# Mutating an antibody Fv against a DUF2249 protein

The target is a DUF2249 domain-containing protein from Actinomycetes, or possibly one domain of it: MTLYDPHAAADTDEFDVRKIPKSQRHPMIFARFDELAAGESFVLVNSHDPIHLREEFARDRPGTYDWRYLQGSTSDRLWRIRIVRITEP

The starting Fv is: VH: EVKLEESGGGLVQPGGSMKLSCATSGFTFSDYDMDWVRQSPEKGLEWVAEIGDKIDDSATYYAESVKGRFTISRDDSKRRVYLQMNTLRAEDTGIYYCTGLQEGDYPIEYWGQGTLVTVSA VL: DVVMTQTPLSLPVSLGNQASISCRSSQSLLDYYGDNRLHWYLQKPGQSPKLLIYKASNRYSGVPDRFSGSGSGTDFTLKISRVEAEDLGVYFCSQSLQYPITFGSGTKLEIK

Folding the sequences together gives this model.
């Protein structure tokens, strides 16, 4: 008999960084990305638009990823972005 | 023990400027978004501004009533938050609270004691 | 902006009795994960506000269990099962779903 956690099943590839110390976030996000195979992805969950992180991806991993906003607009305090690995590691 | 201690309030004429400061201790400052909230008899509690961590975005957010006149900033090495207020108006009068909210989906968790700003001719 | 409407504005109560305070938002406060981004604060006389209940129903650390929050979407209630003298003050609801963060006008709890 398996017990369900409805919140655990909402999006199993989520990486919620909101409770991770800020100095550790970007290194952990890149580590998660670098482990992806081509076609794999995760959903970054953040409290605001991670513009600086997006700039780091463009600088440090050019041509390797796709960046898809799933949720977030100017007034929102919850942002969800799918980051897809599009090249082989 | 968590402490947020505001200073710099006082009496100022309309059109004047004032800088508020908030000294903090007892929590990991870099993990918190820092906000200013003000309170007046006419408008009650009114959120004013928020600043996030400088490493991530240094993102700042302002109430429409203060945009272009107020600037929020933080100094993580000193664990301080500031609010530069320019072109002050009578409606800016109130008690200004330095506040912190844990990032994520939690509310404002910590409130200072407040500093009174009075804008009067 | 999300408008927060509290009722009543003034609530006289006898010590030991139950108190109930209502908060209504102009739009749903449910986030993507089904959490209500609605919070309750108490401002005692001469003090700054303090967090009481977060995400509609969770008591903050140190808050007595006579305080309970309920509701979802746009309609929320704070209940105090046995009012004590230290519960007097002004209660505010607030939403944190969107900028600007907005507050209700307050409910003053006072002794009959």
């Amino acid at each position: 008999m398996t017990l369900y956690d409805p919140h655990a099943a909402a999006d199993t590839d989520e990486f919620d960084v909101r409770k991770i110390p800020k100095s550790q976030r970007h290194p952990m996000i890149f580590a998660r990305f670098d482990e992806l195979a081509a076609g794999e992805s995760f959903v970054l969950v953040n409290s605001h638009d991670p513009i600086h992180l997006r700039e780091e991806f463009a600088r440090d991993r050019p041509g390797t990823y796709d960046w898809r906003y799933l949720q977030g607009s100017t007034s929102d305090r919850l942002w969800r972005i799918r980051i897809v690995r599009i090249t082989e590691p | 023990e968590v402490k947020l201690e505001e200073s710099g309030g006082g009496l100022v004429q309309p059109g004047g400027s004032m800088k508020l400061s908030c000294a903090t201790s007892g929590f990991t400052f870099s993990d918190y978004d820092m906000d200013w909230v003000r309170q007046s008899p006419e408008k009650g509690l009114e959120w004013v501004a928020e600043i996030g961590d400088k490493i991530d975005d240094s993102a700042t957010y302002y109430a429409e009533s203060v945009k272009g006149r107020f600037t929020i900033s933080r100094d993580d090495s000193k664990r301080r938050v500031y609010l530069q207020m320019n072109t002050l108006r009578a409606e800016d009068t109130g008690i200004y609270y330095c506040t912190g909210l844990q990032e994520g989906d939690y509310p404002i968790e910590y409130w200072g004691q407040g500093t009174l700003v009075t804008v009067s001719a | 902006d999300v408008v927060m409407t509290q009722t009543p504005l003034s609530l006289p109560v006898s010590l030991g009795n139950q108190a109930s305070i209502s908060c209504r938002s102009s739009q749903s406060l449910l986030d993507y994960y089904g959490d209500n981004r609605l919070h309750w604060y108490l401002q005692k006389p001469g003090q700054s506000p303090k967090l009481l209940i977060y995400k509609a129903s969770n008591r903050y650390s140190g808050v007595p269990d006579r305080f309970s929050g309920s509701g979802s979407g746009t309609d929320f209630t704070l209940k105090i099962s046995r009012v004590e003298a230290e519960d007097l003050g002004v209660y505010f609801c607030s939403q944190s779903l969107q900028y600007p963060i907005t507050f209700g006008s307050g409910t003053k709890l006072e002794i009959k």

The site is mostly loops and rich in positive charge. Target Lys22, Arg25 and Arg77 pair with acidic heavy-chain residues, while light-chain tyrosines lie against target Glu14, Arg77, Leu78 and Arg80.

Below, binder residues are marked heavy or light, and all others are the target's. Numbering is sequential along each chain, not an antibody scheme. Every structure and every effect on binding comes from computation rather than experiment. Each design modifies the current lead, initially the starting Fv.

## Light Y32K + R37K

How is light Y32K + R37K predicted to fare against the current lead?

It fares worse. In the lead, light Tyr32 rests against Arg80, and light Arg37 sits near Arg18 and Arg77. The mutant has no reliable structure, but added positive charge plausibly suits these arginines poorly.

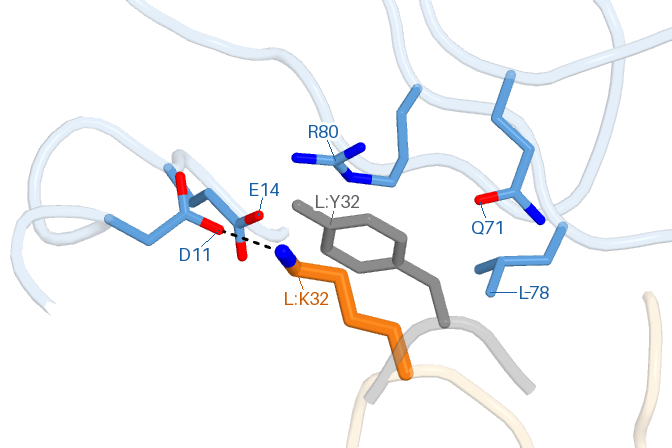
Light Y32K, old side chain gray and new orange, with target Glu14, Leu78 and Arg80 in blue. Dashes in these pictures mark polar contacts in a single prediction; the discussion ignores those that don't recur across predictions.

## Heavy D57N + D105Y + light L97H

What is the predicted binding consequence of these mutations?

Improvement, and this becomes the current lead. Where the aspartates only graze the target, heavy Asn57 meets His52, and heavy Tyr105 lies against Lys19 and hydrogen-bonds its backbone. Light His97 loses the leucine's backbone bond to Arg77. The added packing may outweigh that loss, though no mutation is tested alone.

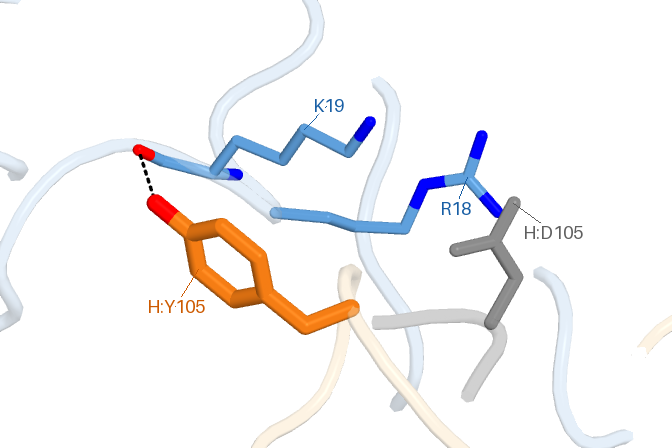
Heavy D105Y with target Arg18 and Lys19, the old binder overlaid on the new pose.

## Heavy D31E + Q102W

Is heavy D31E + Q102W expected to make a weaker binder?

No, a stronger one, and both mutations carry forward. Heavy Glu31 keeps the aspartate's bond to the Lys22 backbone and adds packing against Pro21 and Lys22. Heavy Trp102, replacing a glutamine without steady contact, covers Lys19 and Ile20 and bonds to Lys22 through its own backbone. Together, the larger side chains seem to reach this stretch better.

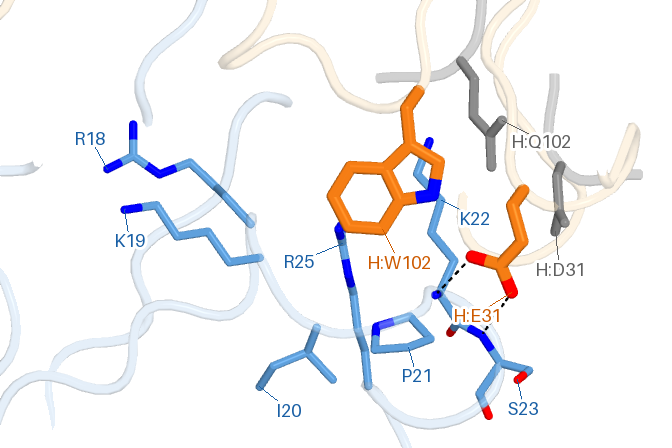
Heavy D31E + Q102W with target Lys19, Ile20, Pro21 and Lys22.

## Light Y32F + Y99F

Is predicted binding better, worse or the same with light Y32F + Y99F?

Far worse. Light Phe32 still meets Arg80, but light Phe99 loses the tyrosine's hydrogen bonds to His48 and Arg77. That missing hydroxyl is the likelier cause, though the pair is not separated.

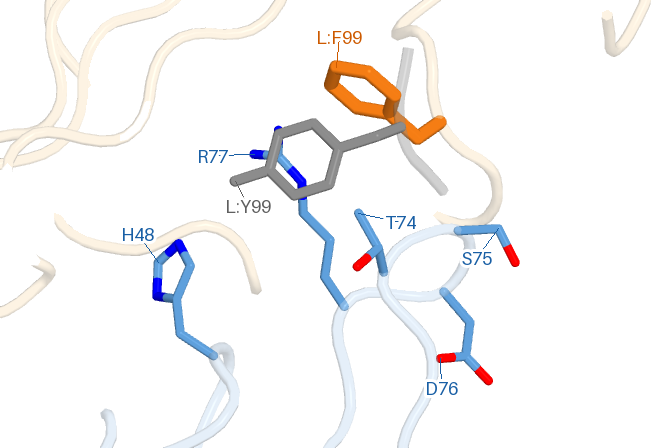
Light Y99F with target His48, Ser75 and Arg77.

## Light Y33S + Y54F

Does light Y33S + Y54F push modelled affinity up or down?

Down. Light Tyr33 hydrogen-bonds Glu14 and Arg80 and covers Val45 and Leu78, whereas serine offers only a bond to Arg18. Light position 54 has no steady contact either way, so the lost ring probably matters more.

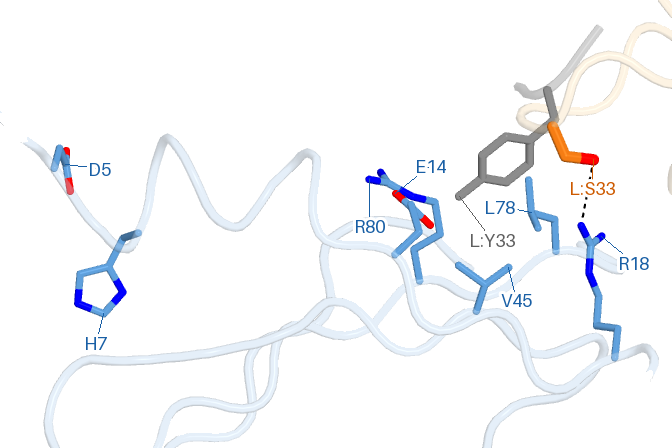
Light Y33S with target Glu14, Arg18, Val45, Leu78 and Arg80.

## Heavy D56H + light Y32F

How does this design fare against the current lead in the prediction?

It fares far worse. Heavy His56 engages Asn46 and His48, where aspartate hardly reaches, and light Phe32 stays against Arg80. Elsewhere, heavy Asp33 loses its salt bridge to Lys22, suggesting that local gains come at a wider cost.

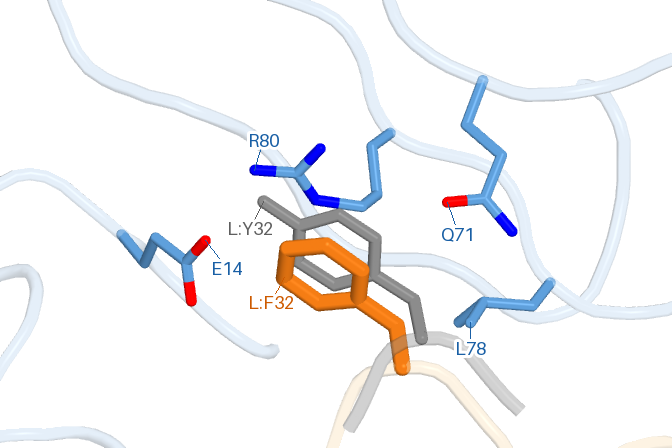
Light Y32F with target Glu14, Gln71, Leu78 and Arg80.

## Heavy D56Y + light D35R

What is the computed binding consequence of this pair?

A steep decline. In the lead, heavy Asp56 skims His48 and Asp49, and light Asp35 has no lasting contact. No dependable complex emerges, but trading acids for bulk and positive charge may disfavor this basic site.

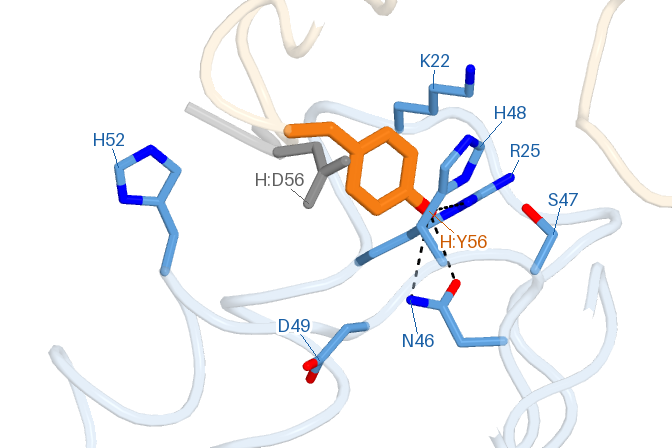
Heavy D56Y with target Asn46, His48 and Asp49.

## Heavy E103D + light Y99R

Do these mutations weaken predicted binding?

Yes, greatly. Heavy Glu103 normally salt-bridges Arg25 and hydrogen-bonds Ser47, while light Tyr99 holds His48 and Arg77. The mutant's placement is uncertain, but aspartate may fall short and arginine may repel Arg77.

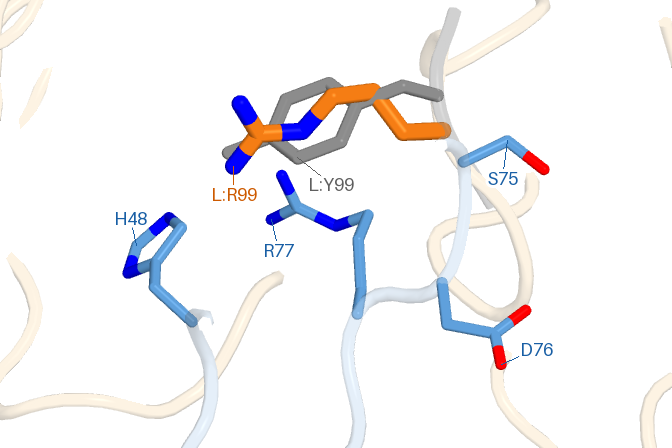
Light Y99R overlaid on the earlier pose, with target His48 and Arg77.

## Heavy W102Q + light Y99L

Is this design expected to bind better, worse or the same?

Much worse. Restoring heavy Gln102 gives up packing against Lys19 and Ile20. Light Leu99 keeps the backbone bond to Ser75 but loses the hydrogen bonds to His48 and Arg77. Both losses probably contribute.

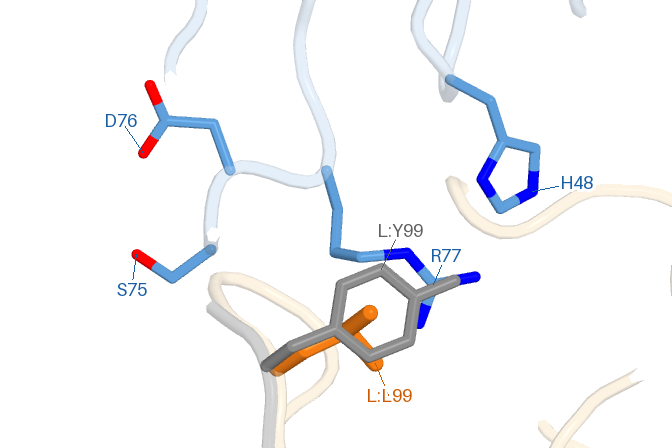
Light Y99L with target His48, Ser75 and Arg77.

## Heavy E50P + D56A + light R59Y

Do these mutations move predicted affinity up or down?

Far down, with no trustworthy structure. Proline cannot reproduce heavy Glu50's salt bridge to Arg77 or hydrogen bond to His48, and may distort the backbone. It is the main suspect, since heavy Asp56 makes only glancing contact and light Arg59 nothing steady.

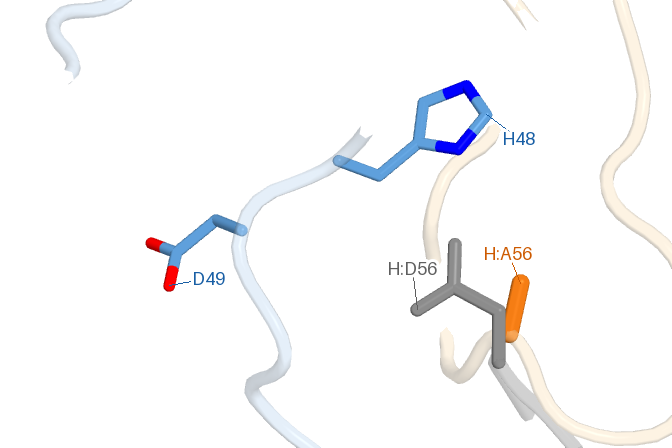
Heavy D56A overlaid on the earlier pose, with target His48 and Asp49.

## Heavy D53G + Y105N + light Y54E

How is this design expected to fare beside the current lead?

It fares much worse. Heavy Gly53 forfeits the aspartate's salt bridge to Lys22. Heavy Asn105 meets Arg77 instead of covering Arg18 and Lys19 as tyrosine does. Light position 54 remains unengaged, so the heavy mutations look more responsible.

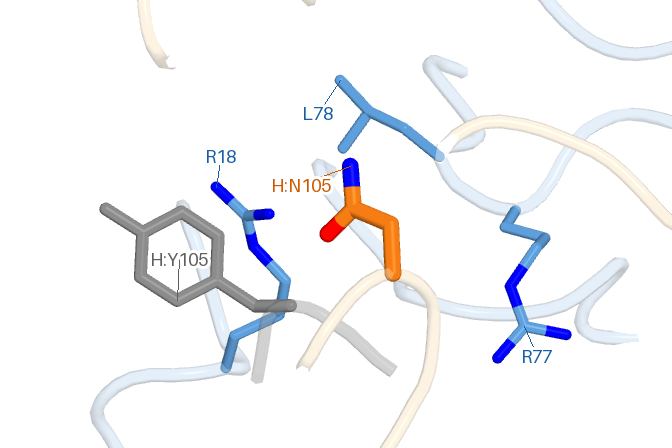
Heavy Y105N with target Arg18, Arg77 and Leu78, the old binder overlaid on the new pose.

## Light Y32L + Y99A

What is the modelled consequence of light Y32L + Y99A for binding?

A large decline. The new contacts cannot be assigned reliably. Light Tyr32's ring against Arg80 is gone, and alanine is presumably too small to span His48 and Arg77 as light Tyr99 does.

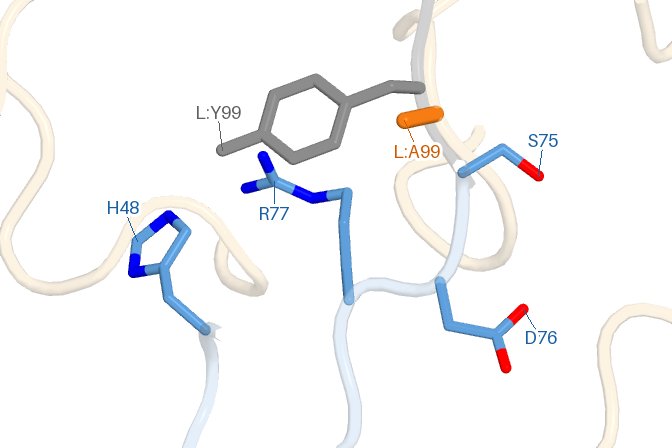
Light Y99A overlaid on the earlier pose, with target His48, Ser75 and Arg77.

## Heavy D56N + light H97W

Is this design predicted to be a weaker binder?

Yes, far weaker. Heavy Asp56 only brushes His48 and Asp49, as light His97 does Asp76 and Arg77. With no credible mutant structure, these faint contacts do not explain the drop.

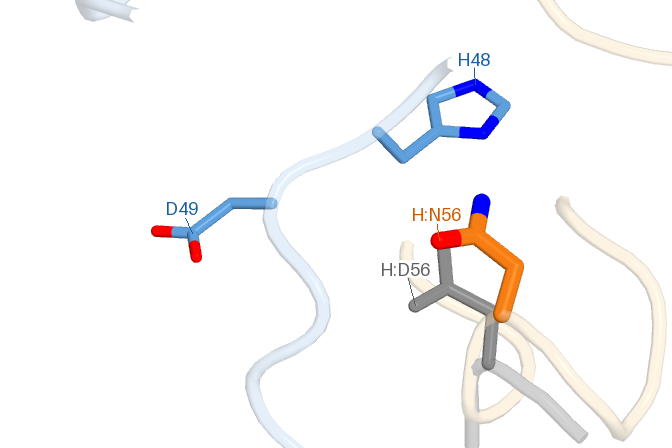
Heavy D56N overlaid on the earlier pose, with target His48 and Asp49.

## Heavy Y106F + light S96D

Is computed binding better, worse or the same with this pair?

Far worse. Light Asp96 keeps the serine's backbone bond to Arg77, and heavy Phe106 loses only a faint touch on Lys19. However, heavy-chain backbone bonds to Lys22 and Ser47 disappear, suggesting an indirect disturbance.

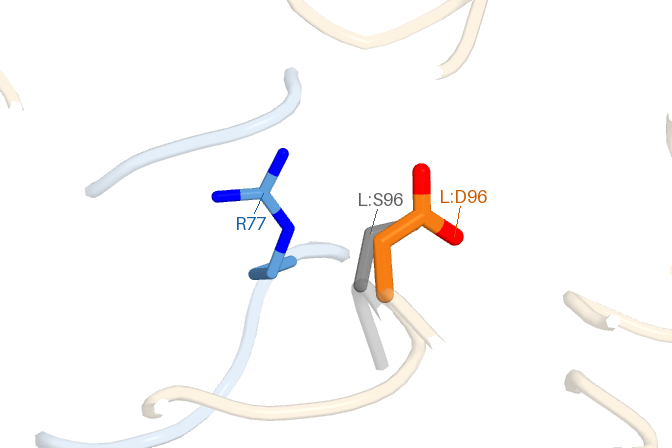
Light S96D with target Arg77.

## Heavy L101Y + light G34D

Does this pair push expected affinity up or down?

Up, making this the current lead. Heavy Tyr101 grazes Arg77, as leucine does, and also His48. Light position 34 has no steady contact before or after. Direct contacts explain little, but light Arg37 no longer sits close to Arg77, which may ease repulsion, and another acid may suit the basic site.

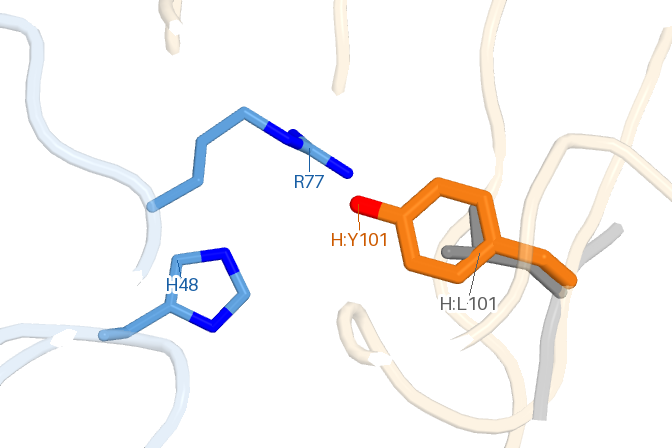
Heavy L101Y with target His48 and Arg77.

## Heavy Y101K + light Y33T

How is this design predicted to fare against the current lead?

It fares far worse, and its placement is unresolved. Threonine probably cannot replace light Tyr33's packing and bonds to Glu14 and Arg80, while heavy Lys101 would bring positive charge near Arg77.

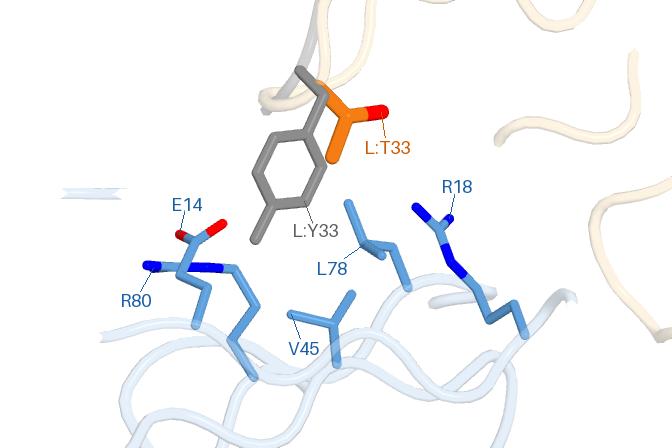
Light Y33T overlaid on the earlier pose, with target Glu14, Val45, Leu78 and Arg80.

## What the target wants

The best design carries heavy D31E + D57N + L101Y + Q102W + D105Y and light G34D + L97H. It is predicted to bind far better than the start, with moderate confidence in its interface.

Its sequence is: VH: EVKLEESGGGLVQPGGSMKLSCATSGFTFSEYDMDWVRQSPEKGLEWVAEIGDKIDNSATYYAESVKGRFTISRDDSKRRVYLQMNTLRAEDTGIYYCTGYWEGYYPIEYWGQGTLVTVSA VL: DVVMTQTPLSLPVSLGNQASISCRSSQSLLDYYDDNRLHWYLQKPGQSPKLLIYKASNRYSGVPDRFSGSGSGTDFTLKISRVEAEDLGVYFCSQSHQYPITFGSGTKLEIK

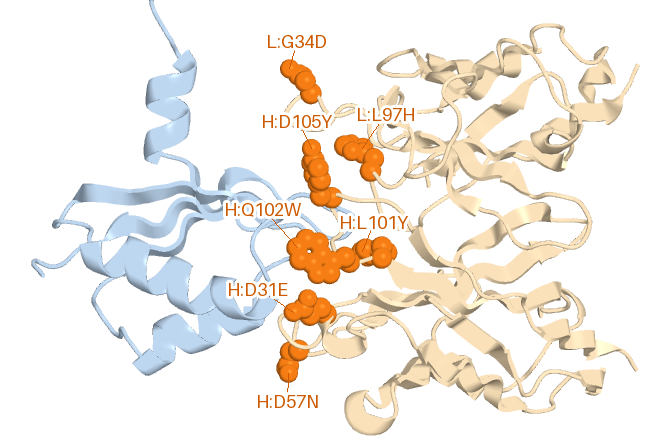
The final complex, target pale blue and binder pale orange, with mutated side chains as orange spheres.

The predictions favor acids facing the target's basic residues: heavy Glu50 at Arg77, heavy Asp53 at Lys22 and heavy Glu103 at Arg25. They also favor broad packing from Arg18 to Lys22, supplied by heavy Glu31 and the aromatic heavy Trp102 and heavy Tyr105. Light positions 33 and 99 appear to need tyrosine, which combines packing with hydrogen bonds, to Glu14 and Arg80 and to His48 and Arg77 respectively.

Designs that add positive charge, remove those rings, or replace light Tyr32 or heavy Asp56 are all predicted to bind worse. Because the mutations always come in combination, these are patterns to avoid rather than verdicts on single residues.